Engineer: This site on structural protein P5 mixes charged side chains, exposed backbone and small nonpolar patches, spread over helices and loops. How does one 94-residue minibinder satisfy all three?

Target: MSNVPRGIRNNNPGNIDYNPRNPWRGELAFDPSIEPRHSRFEQPEYGIRALFKLLRTYSTYAGKQGVGCGKIDTVEEIIERWAPAKDRNNTEGYINRVCKETGFGRRDCLDVYDKETAFKIAKAIVHVENGQQPYSDELFEKAWAML

Starting binder: MSEEEKKRLEKLEKDFDKIMKEFKEELKKAGGKYDEKIIEKYKKKVLKFRKKYGFPIDVKVYVYPEKKGRIWWVDARVFKEDNTLIDFDYKFIL

Predicted complex (target, then binder):
């Protein structure tokens, strides 16, 4: 039995959904015999880069009125978009965990172009999605440099 | 992770594998074709683990064409007590 978390074996630690209309840099061809839902990447820095890019994309979308800075730019809004579960308690647990790990309030306006902020959020998402955060700071730096 | 939680997750995984073997066999007896009623029956069985083992769970079934039959994937996403995720999956061709 493999103990490697799904996102880690896919080099997609954010567990970003495969979308043929939005190909990612370093993304492998869709192969449902290997992974039926999530993107697979050649190397983990490409998957981390995609995570950073998606956070930036969210920051261009209108968010909740009177929340954060009006975009999808708070932990609450980011995670609600990232993990839209039918069971609200699952989403609340995810939000709470990210807040705990990052030290951010759930409705703090976040600047995902700020490297320290983006790293904290990205590492927390990786931890929740995979049950661990195994990647070095060097790897996050490499992914950040590709932006 | 507490030893108690670890044992509950291990039992959940074994029970999941058992139910997935039954799912495969029922699909096989029904001709090996896409059957939404059988899919929903077994999704409901997995969702009962929420109460039985005390974990939030989301379950999804994926079906893709293959040279001889279909690729079936069943994913159970389980929220651990520390609010991180663990995935159990079961893949077969039928």
């Amino acid at each position: 039995m493999s103990n490697v978390p799904r996102g880690i074996r896919n080099n997609n630690p954010g567990n970003i959904d495969y979308n043929p209309r939005n190909p990612w840099r370093g993304e492998l061809a869709f192969d449902p015999s290997i992974e039926p839902r999530h993107s697979r990447f050649e190397q983990p820095e490409y998957g981390i880069r995609a995570l950073f890019k998606l956070l930036r994309t969210y920051s261009t979308y209108a968010g909740k009125q009177g929340v954060g800075c009006g975009k999808i730019d708070t932990v609450e809004e980011i995670i609600e978009r990232w993990a839209p579960a039918k069971d609200r308690n699952n989403t609340e647990g995810y939000i709470n965990r990210v807040c705990k790990e990052t030290g951010f309030g759930r409705r703090d306006c976040l600047d995902v172009y700020d490297k320290e902020t983006a790293f904290k959020i990205a590492k927390a998402i990786v931890h929740v999605e995979n049950g661990q955060q195994p990647y070095s700071d060097e790897l996050f730096e490499k992914a950040w440099a590709m932006l | 992770m507490s030893e108690e939680e670890k044992k509950r997750l291990e039992k959940l995984e074994k029970d999941f594998d058992k139910i997935m073997k039954e799912f495969k066999e029922e699909l096989k007896k029904a001709g090996g074709k896409y059957d939404e009623k059988i899919i929903e029956k077994y999704k409901k069985k997995v969702l009962k683990f929420r109460k039985k083992y005390g974990f939030p769970i989301d379950v999804k079934v994926y079906v893709y064409p293959e040279k001889k039959g279909r690729i079936w994937w069943v994913d159970a996403r389980v929220f651990k007590e520390d609010n991180t995720l663990i995935d159990f999956d079961y893949k077969f061709i039928l």

Analyst: Every structure and binding outcome here is computed, with nothing measured. Each round compares an edit with the reference, the best design so far.

Engineer: Is D82H, in a binder loop, worth pursuing for binding?

Analyst: No, it is predicted to bind far worse. Asp82 forms a salt bridge and a backbone hydrogen bond with target Arg97. The histidine variant cannot be placed reliably, so the lost negative charge is only a likely cause.

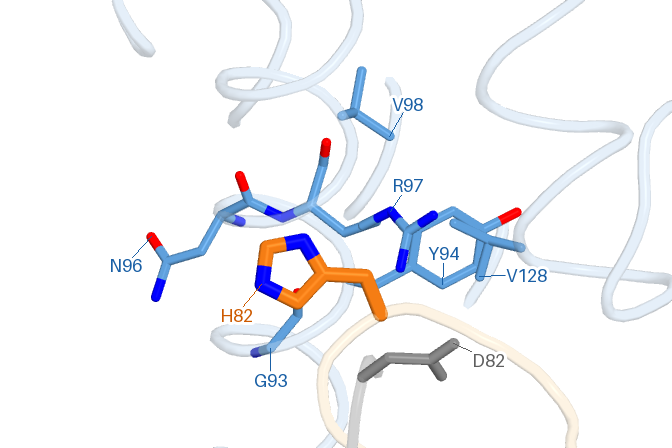
D82H is overlaid on the earlier pose near target Arg97, with the old side chain gray, the new one orange and target residues blue. Throughout, dashed lines are the polar contacts of just the one model drawn; a bond that most other predictions lack is treated as absent in the text.

Engineer: Would Y64M, in the binder's first strand, make a stronger or weaker candidate?

Analyst: Weaker, by prediction. Tyr64 rests against target Phe30, Pro32 and Pro36 and hydrogen-bonds to the Pro36 backbone. Methionine keeps only Pro32. Binder Trp73 also loses its hydrogen bond to that residue, though it gains contact with target Glu35. A flexible chain apparently cannot replace the ring and hydroxyl.

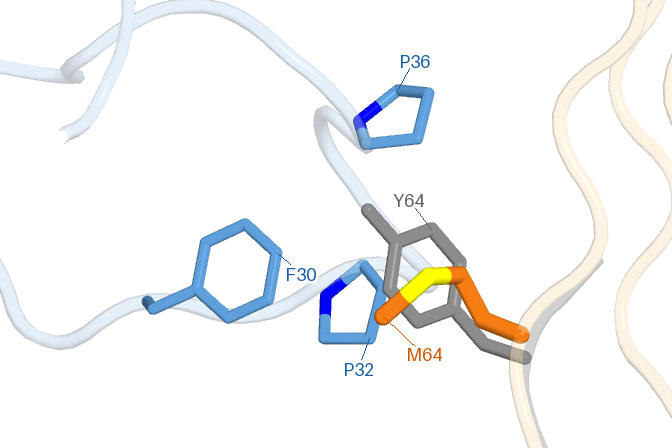
Y64M is shown with target Phe30, Pro32 and Pro36.

Engineer: Does Y62Q, on the same strand, give the target a stronger partner?

Analyst: No, a far weaker one is predicted. Tyr62 lies against target Pro36 and Arg37 and hydrogen-bonds to the arginine. Glutamine can also form hydrogen bonds, yet yields no dependable complex, suggesting that the ring's broad surface matters.

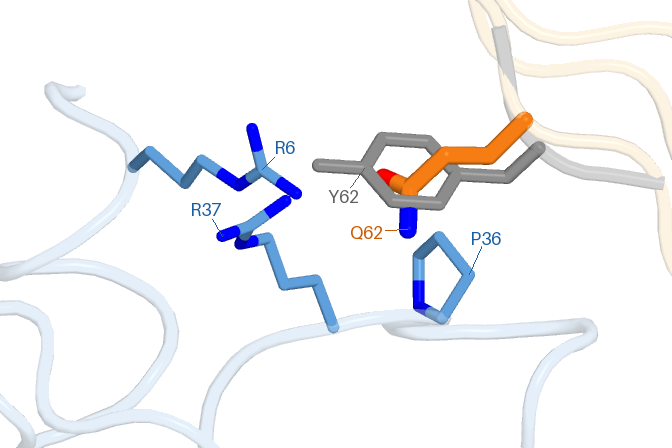
Y62Q is shown with target Arg6, Pro36 and Arg37.

Engineer: Is N83M, in the binder's third strand, worth pursuing?

Analyst: Not for binding, which is predicted to stay about the same. Asn83 touches target Gly93. Methionine also reaches Arg97, but binder Leu85 loses its packing against target Val128, so gain and loss may cancel.

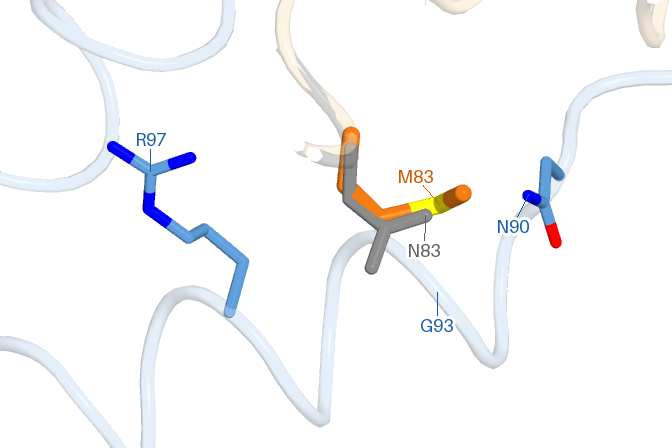
N83M appears beside target Asn90, Gly93 and Arg97.

Engineer: Would L85Y, further along that strand, be stronger or weaker?

Analyst: Neither; it looks equivalent in the model. Leu85 contacts target Val128 and Glu129, with a backbone-to-backbone hydrogen bond to Val128. Tyrosine preserves these and adds target Tyr94, without evident benefit.

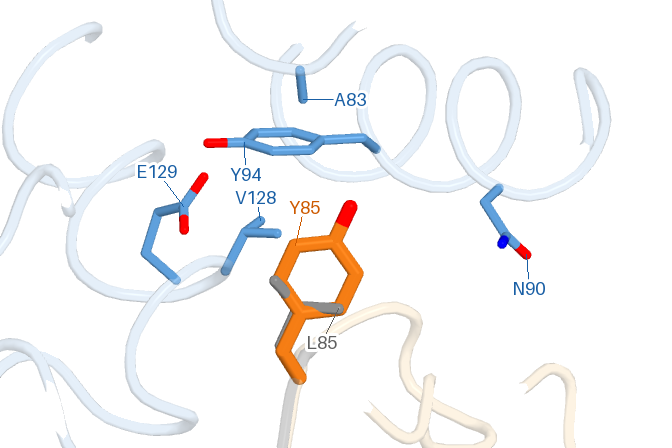
L85Y appears beside target Tyr94, Val128 and Glu129.

Engineer: Does N83Y make a stronger partner than the reference?

Analyst: No, the prediction is about equal. Tyrosine touches target Gly93 just as asparagine does. Together with the methionine result, this suggests a position that tolerates bulk without rewarding it.

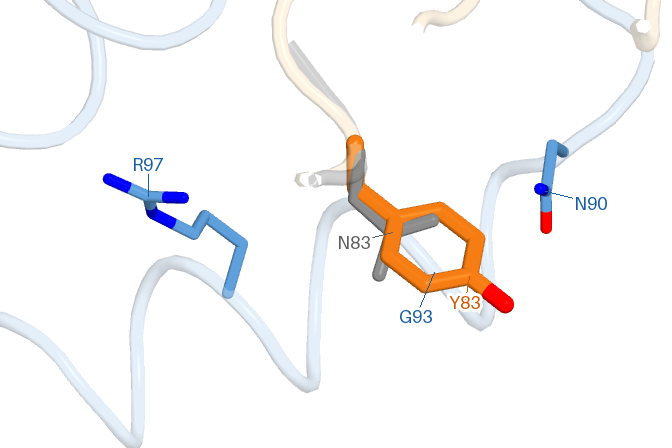
N83Y is drawn with target Asn90, Gly93 and Arg97.

Engineer: Is D87N, in the binder's third strand, worth taking further?

Analyst: No, predicted binding is worse. Both side chains only graze target Arg6, while binder Trp73 loses its hydrogen bond to target Pro32. Removing a negative charge near arginine may weaken longer-range attraction, but the local contacts do not settle it.

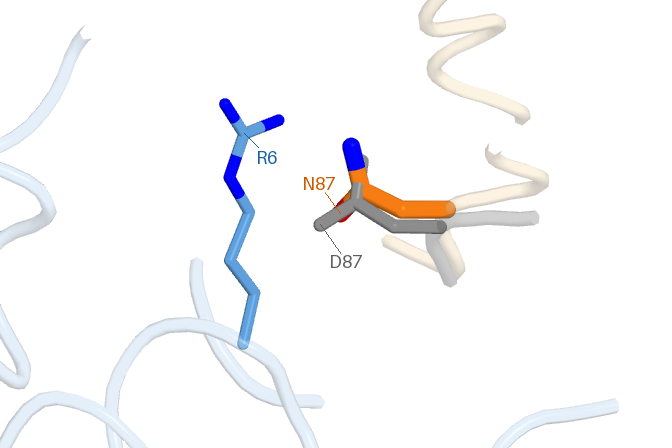
Binder edit D87N is drawn with target Arg6.

Engineer: Would W73I, in the second strand, strengthen or weaken the candidate?

Analyst: It is expected to weaken it greatly. Binder Trp73 lies against target Ile34 and Pro36 and hydrogen-bonds to the Pro32 backbone. Isoleucine lacks both the broad ring and its NH donor, a plausible explanation, although the variant has no reliable placement to inspect.

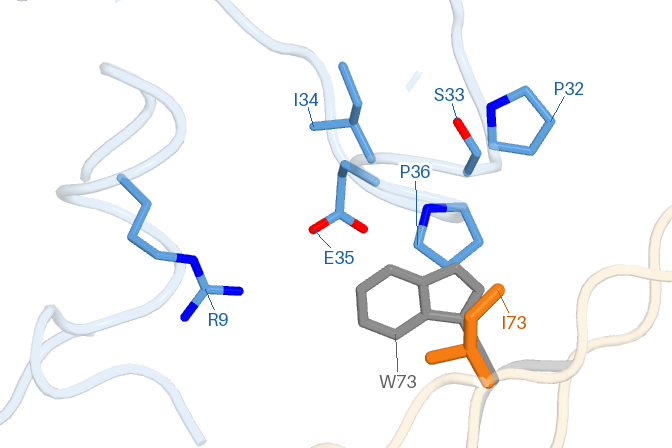
W73I is shown with target Arg9 and the loop from Pro32 to Pro36.

Engineer: Does Y64I offer the target a stronger partner?

Analyst: No, a weaker one in the model. Isoleucine retains target Pro32 and Pro36 but gives up Phe30 and the hydrogen bond to backbone. Binder Trp73 again trades its Pro32 hydrogen bond for contact with target Glu35. Both replacements suggest that hydrophobicity alone is insufficient here.

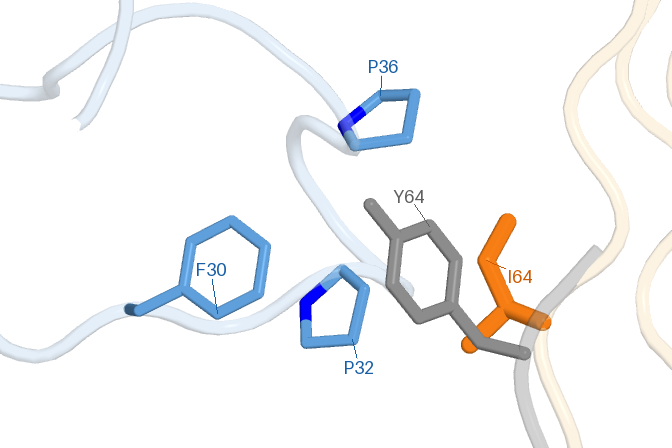
Y64I is shown with target Phe30, Pro32 and Pro36.

Engineer: Is K60R, in the first strand, worth pursuing?

Analyst: Yes, it is predicted to bind better, and it replaces the starting design as the reference. Binder Lys60 sits near target Arg37, another positive charge. Arginine keeps that pairing but also packs against Arg37. Flat guanidinium groups can stack despite their charge, which may explain the gain.

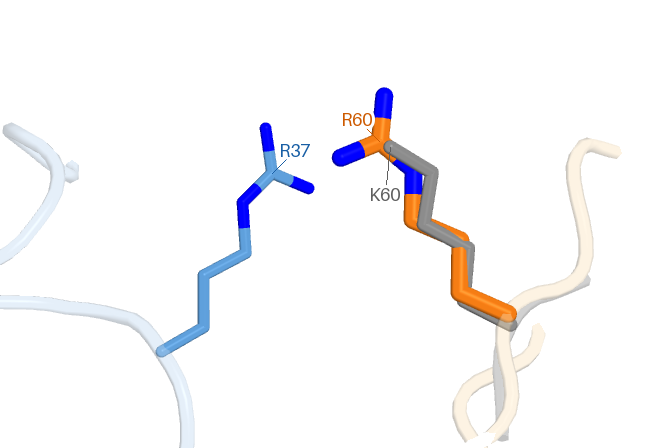
K60R appears beside target Arg37.

Engineer: Would adding D58S on that strand make a stronger or weaker candidate?

Analyst: Stronger, by prediction, so it joins K60R in the reference. Asp58 hardly reaches target Asn90, whereas serine fits against target Arg88. Binder Arg60 gains a salt bridge to target Asp87, and binder Phe79 reaches target Asn89, although binder Arg50 now sits near the like-charged Arg88. A small neutral residue may let this loop settle closer by removing repulsion from its aspartate.

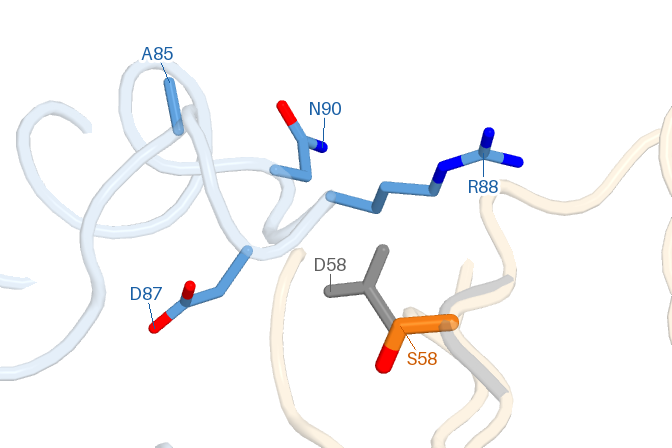
D58S appears beside target Asp87, Arg88 and Asn90.

Engineer: Does L85I give a stronger partner than that reference?

Analyst: Yes, a stronger one is predicted, and the edit is carried forward. Isoleucine keeps the same packing against target Val128 and Glu129 and the same backbone hydrogen bond, so the contacts do not explain it. Beta-branched residues favor strands, and this one might steady the binder's backbone.

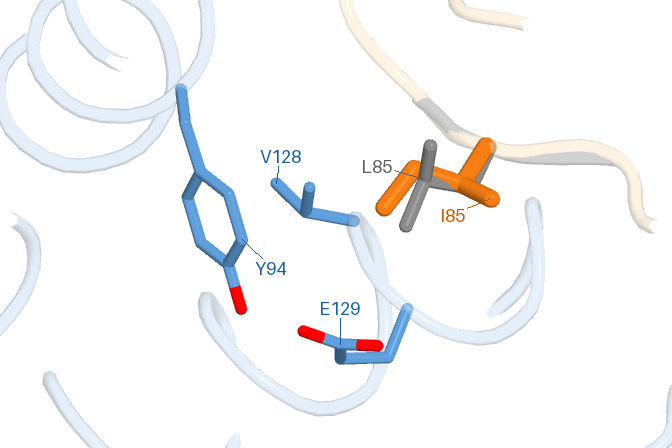
L85I is drawn with target Tyr94, Val128 and Glu129.

Engineer: Is W73G worth pursuing?

Analyst: No, modelled binding is worse. Glycine loses tryptophan's hold on the loop and only brushes target Pro36, while binder Lys91 loses its hydrogen bond to target Ser33. New links from binder Ser58 to target Asp87, and from binder Tyr62 and Asp75 to target Arg37, apparently fail to compensate. The drop is smaller than for W73I, but the references differ, so glycine need not be preferable.

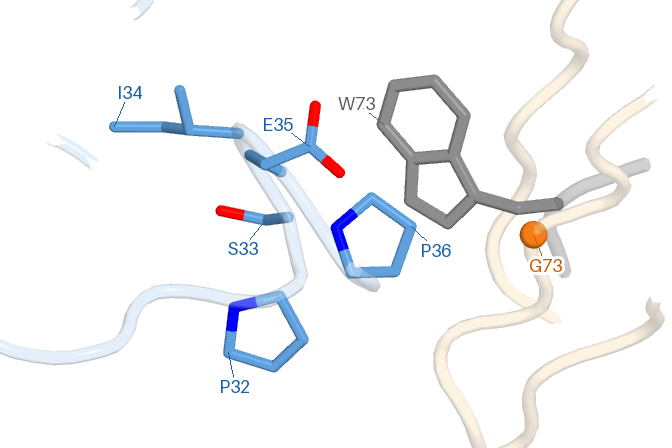
W73G is drawn with the target loop from Pro32 to Pro36.

Engineer: Would I85H be a stronger or weaker candidate?

Analyst: Far weaker, the prediction says. Histidine keeps isoleucine's contacts and adds hydrogen bonds to target Glu129 and the Val128 backbone. Binder Arg60 gains a hydrogen bond to the target Asp87 backbone, and the binder's own Asp87 forms a salt bridge with target Arg6. However, binder Arg77 approaches that same positive Arg6, and binder Pro56 and Asn83 lose contacts with target Asn90. Those shifts, or the cost of stripping water from histidine, may outweigh the new bonds.

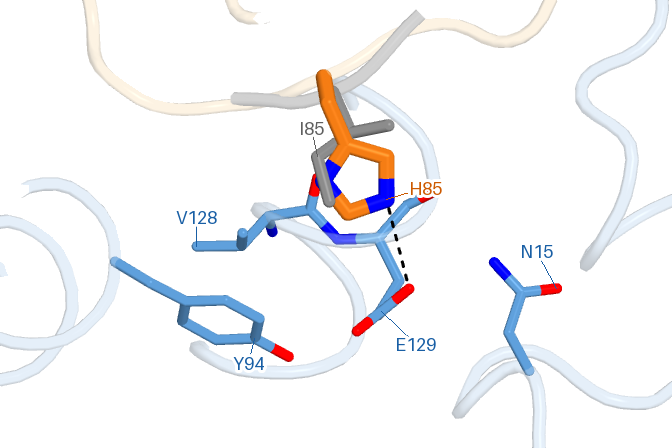
I85H is shown with target Asn15, Tyr94, Val128 and Glu129.

Engineer: Does F79W, in the second strand, give the target a stronger partner?

Analyst: No, a roughly equivalent one by prediction, so the reference stands. Binder Phe79 meets target Asn89 and Asn90. Tryptophan extends to Tyr94 and Val128 as well, and the contacts do not show why that brings no advantage.

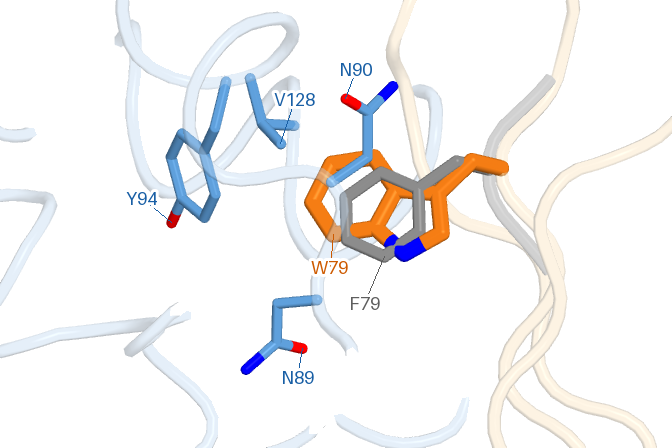
F79W is shown with target Asn89, Asn90, Tyr94 and Val128.

Engineer: Which design is best overall?

Analyst: The one carrying K60R, D58S and L85I. It is predicted to bind far better than the start, with a confidently modelled interface.

Final binder: MSEEEKKRLEKLEKDFDKIMKEFKEELKKAGGKYDEKIIEKYKKKVLKFRKKYGFPISVRVYVYPEKKGRIWWVDARVFKEDNTIIDFDYKFIL

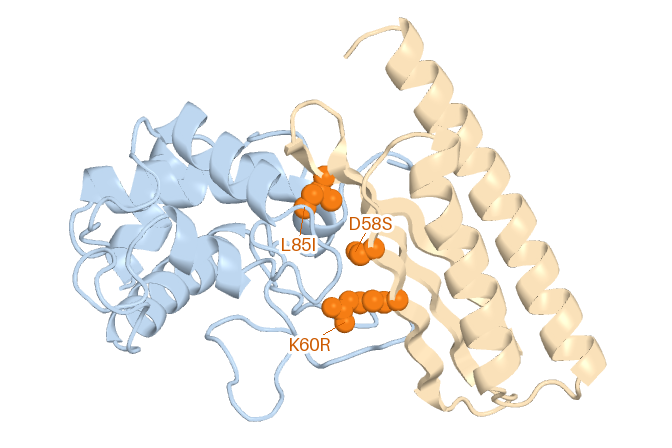
The final complex has the target in pale blue, the binder in pale orange and the side chains changed by D58S, K60R and L85I as orange spheres.

Engineer: What does this target want from a binder?

Analyst: The predictions favor aromatic residues that can donate hydrogen bonds, namely binder Tyr62, Tyr64 and Trp73, against the target loop from Phe30 to Arg37. They also favor aspartate at binder positions 82 and 87, near target Arg97 and Arg6 respectively. Binder position 60 prefers arginine, between target Arg37 and Asp87; position 58 prefers small, neutral serine beside target Arg88; and position 85 prefers isoleucine where its backbone pairs with target Val128. Salt bridges from binder Asp75, Arg77 and Asp89 to target Arg6, Glu129 and Arg9 persist, though no edit tests them.

The predictions argue against removing those aromatic rings, neutralizing binder Asp82 or Asp87, or placing histidine at 85. Larger side chains at binder positions 79 and 83 are tolerated without gain, so added contacts alone are a poor guide to predicted binding.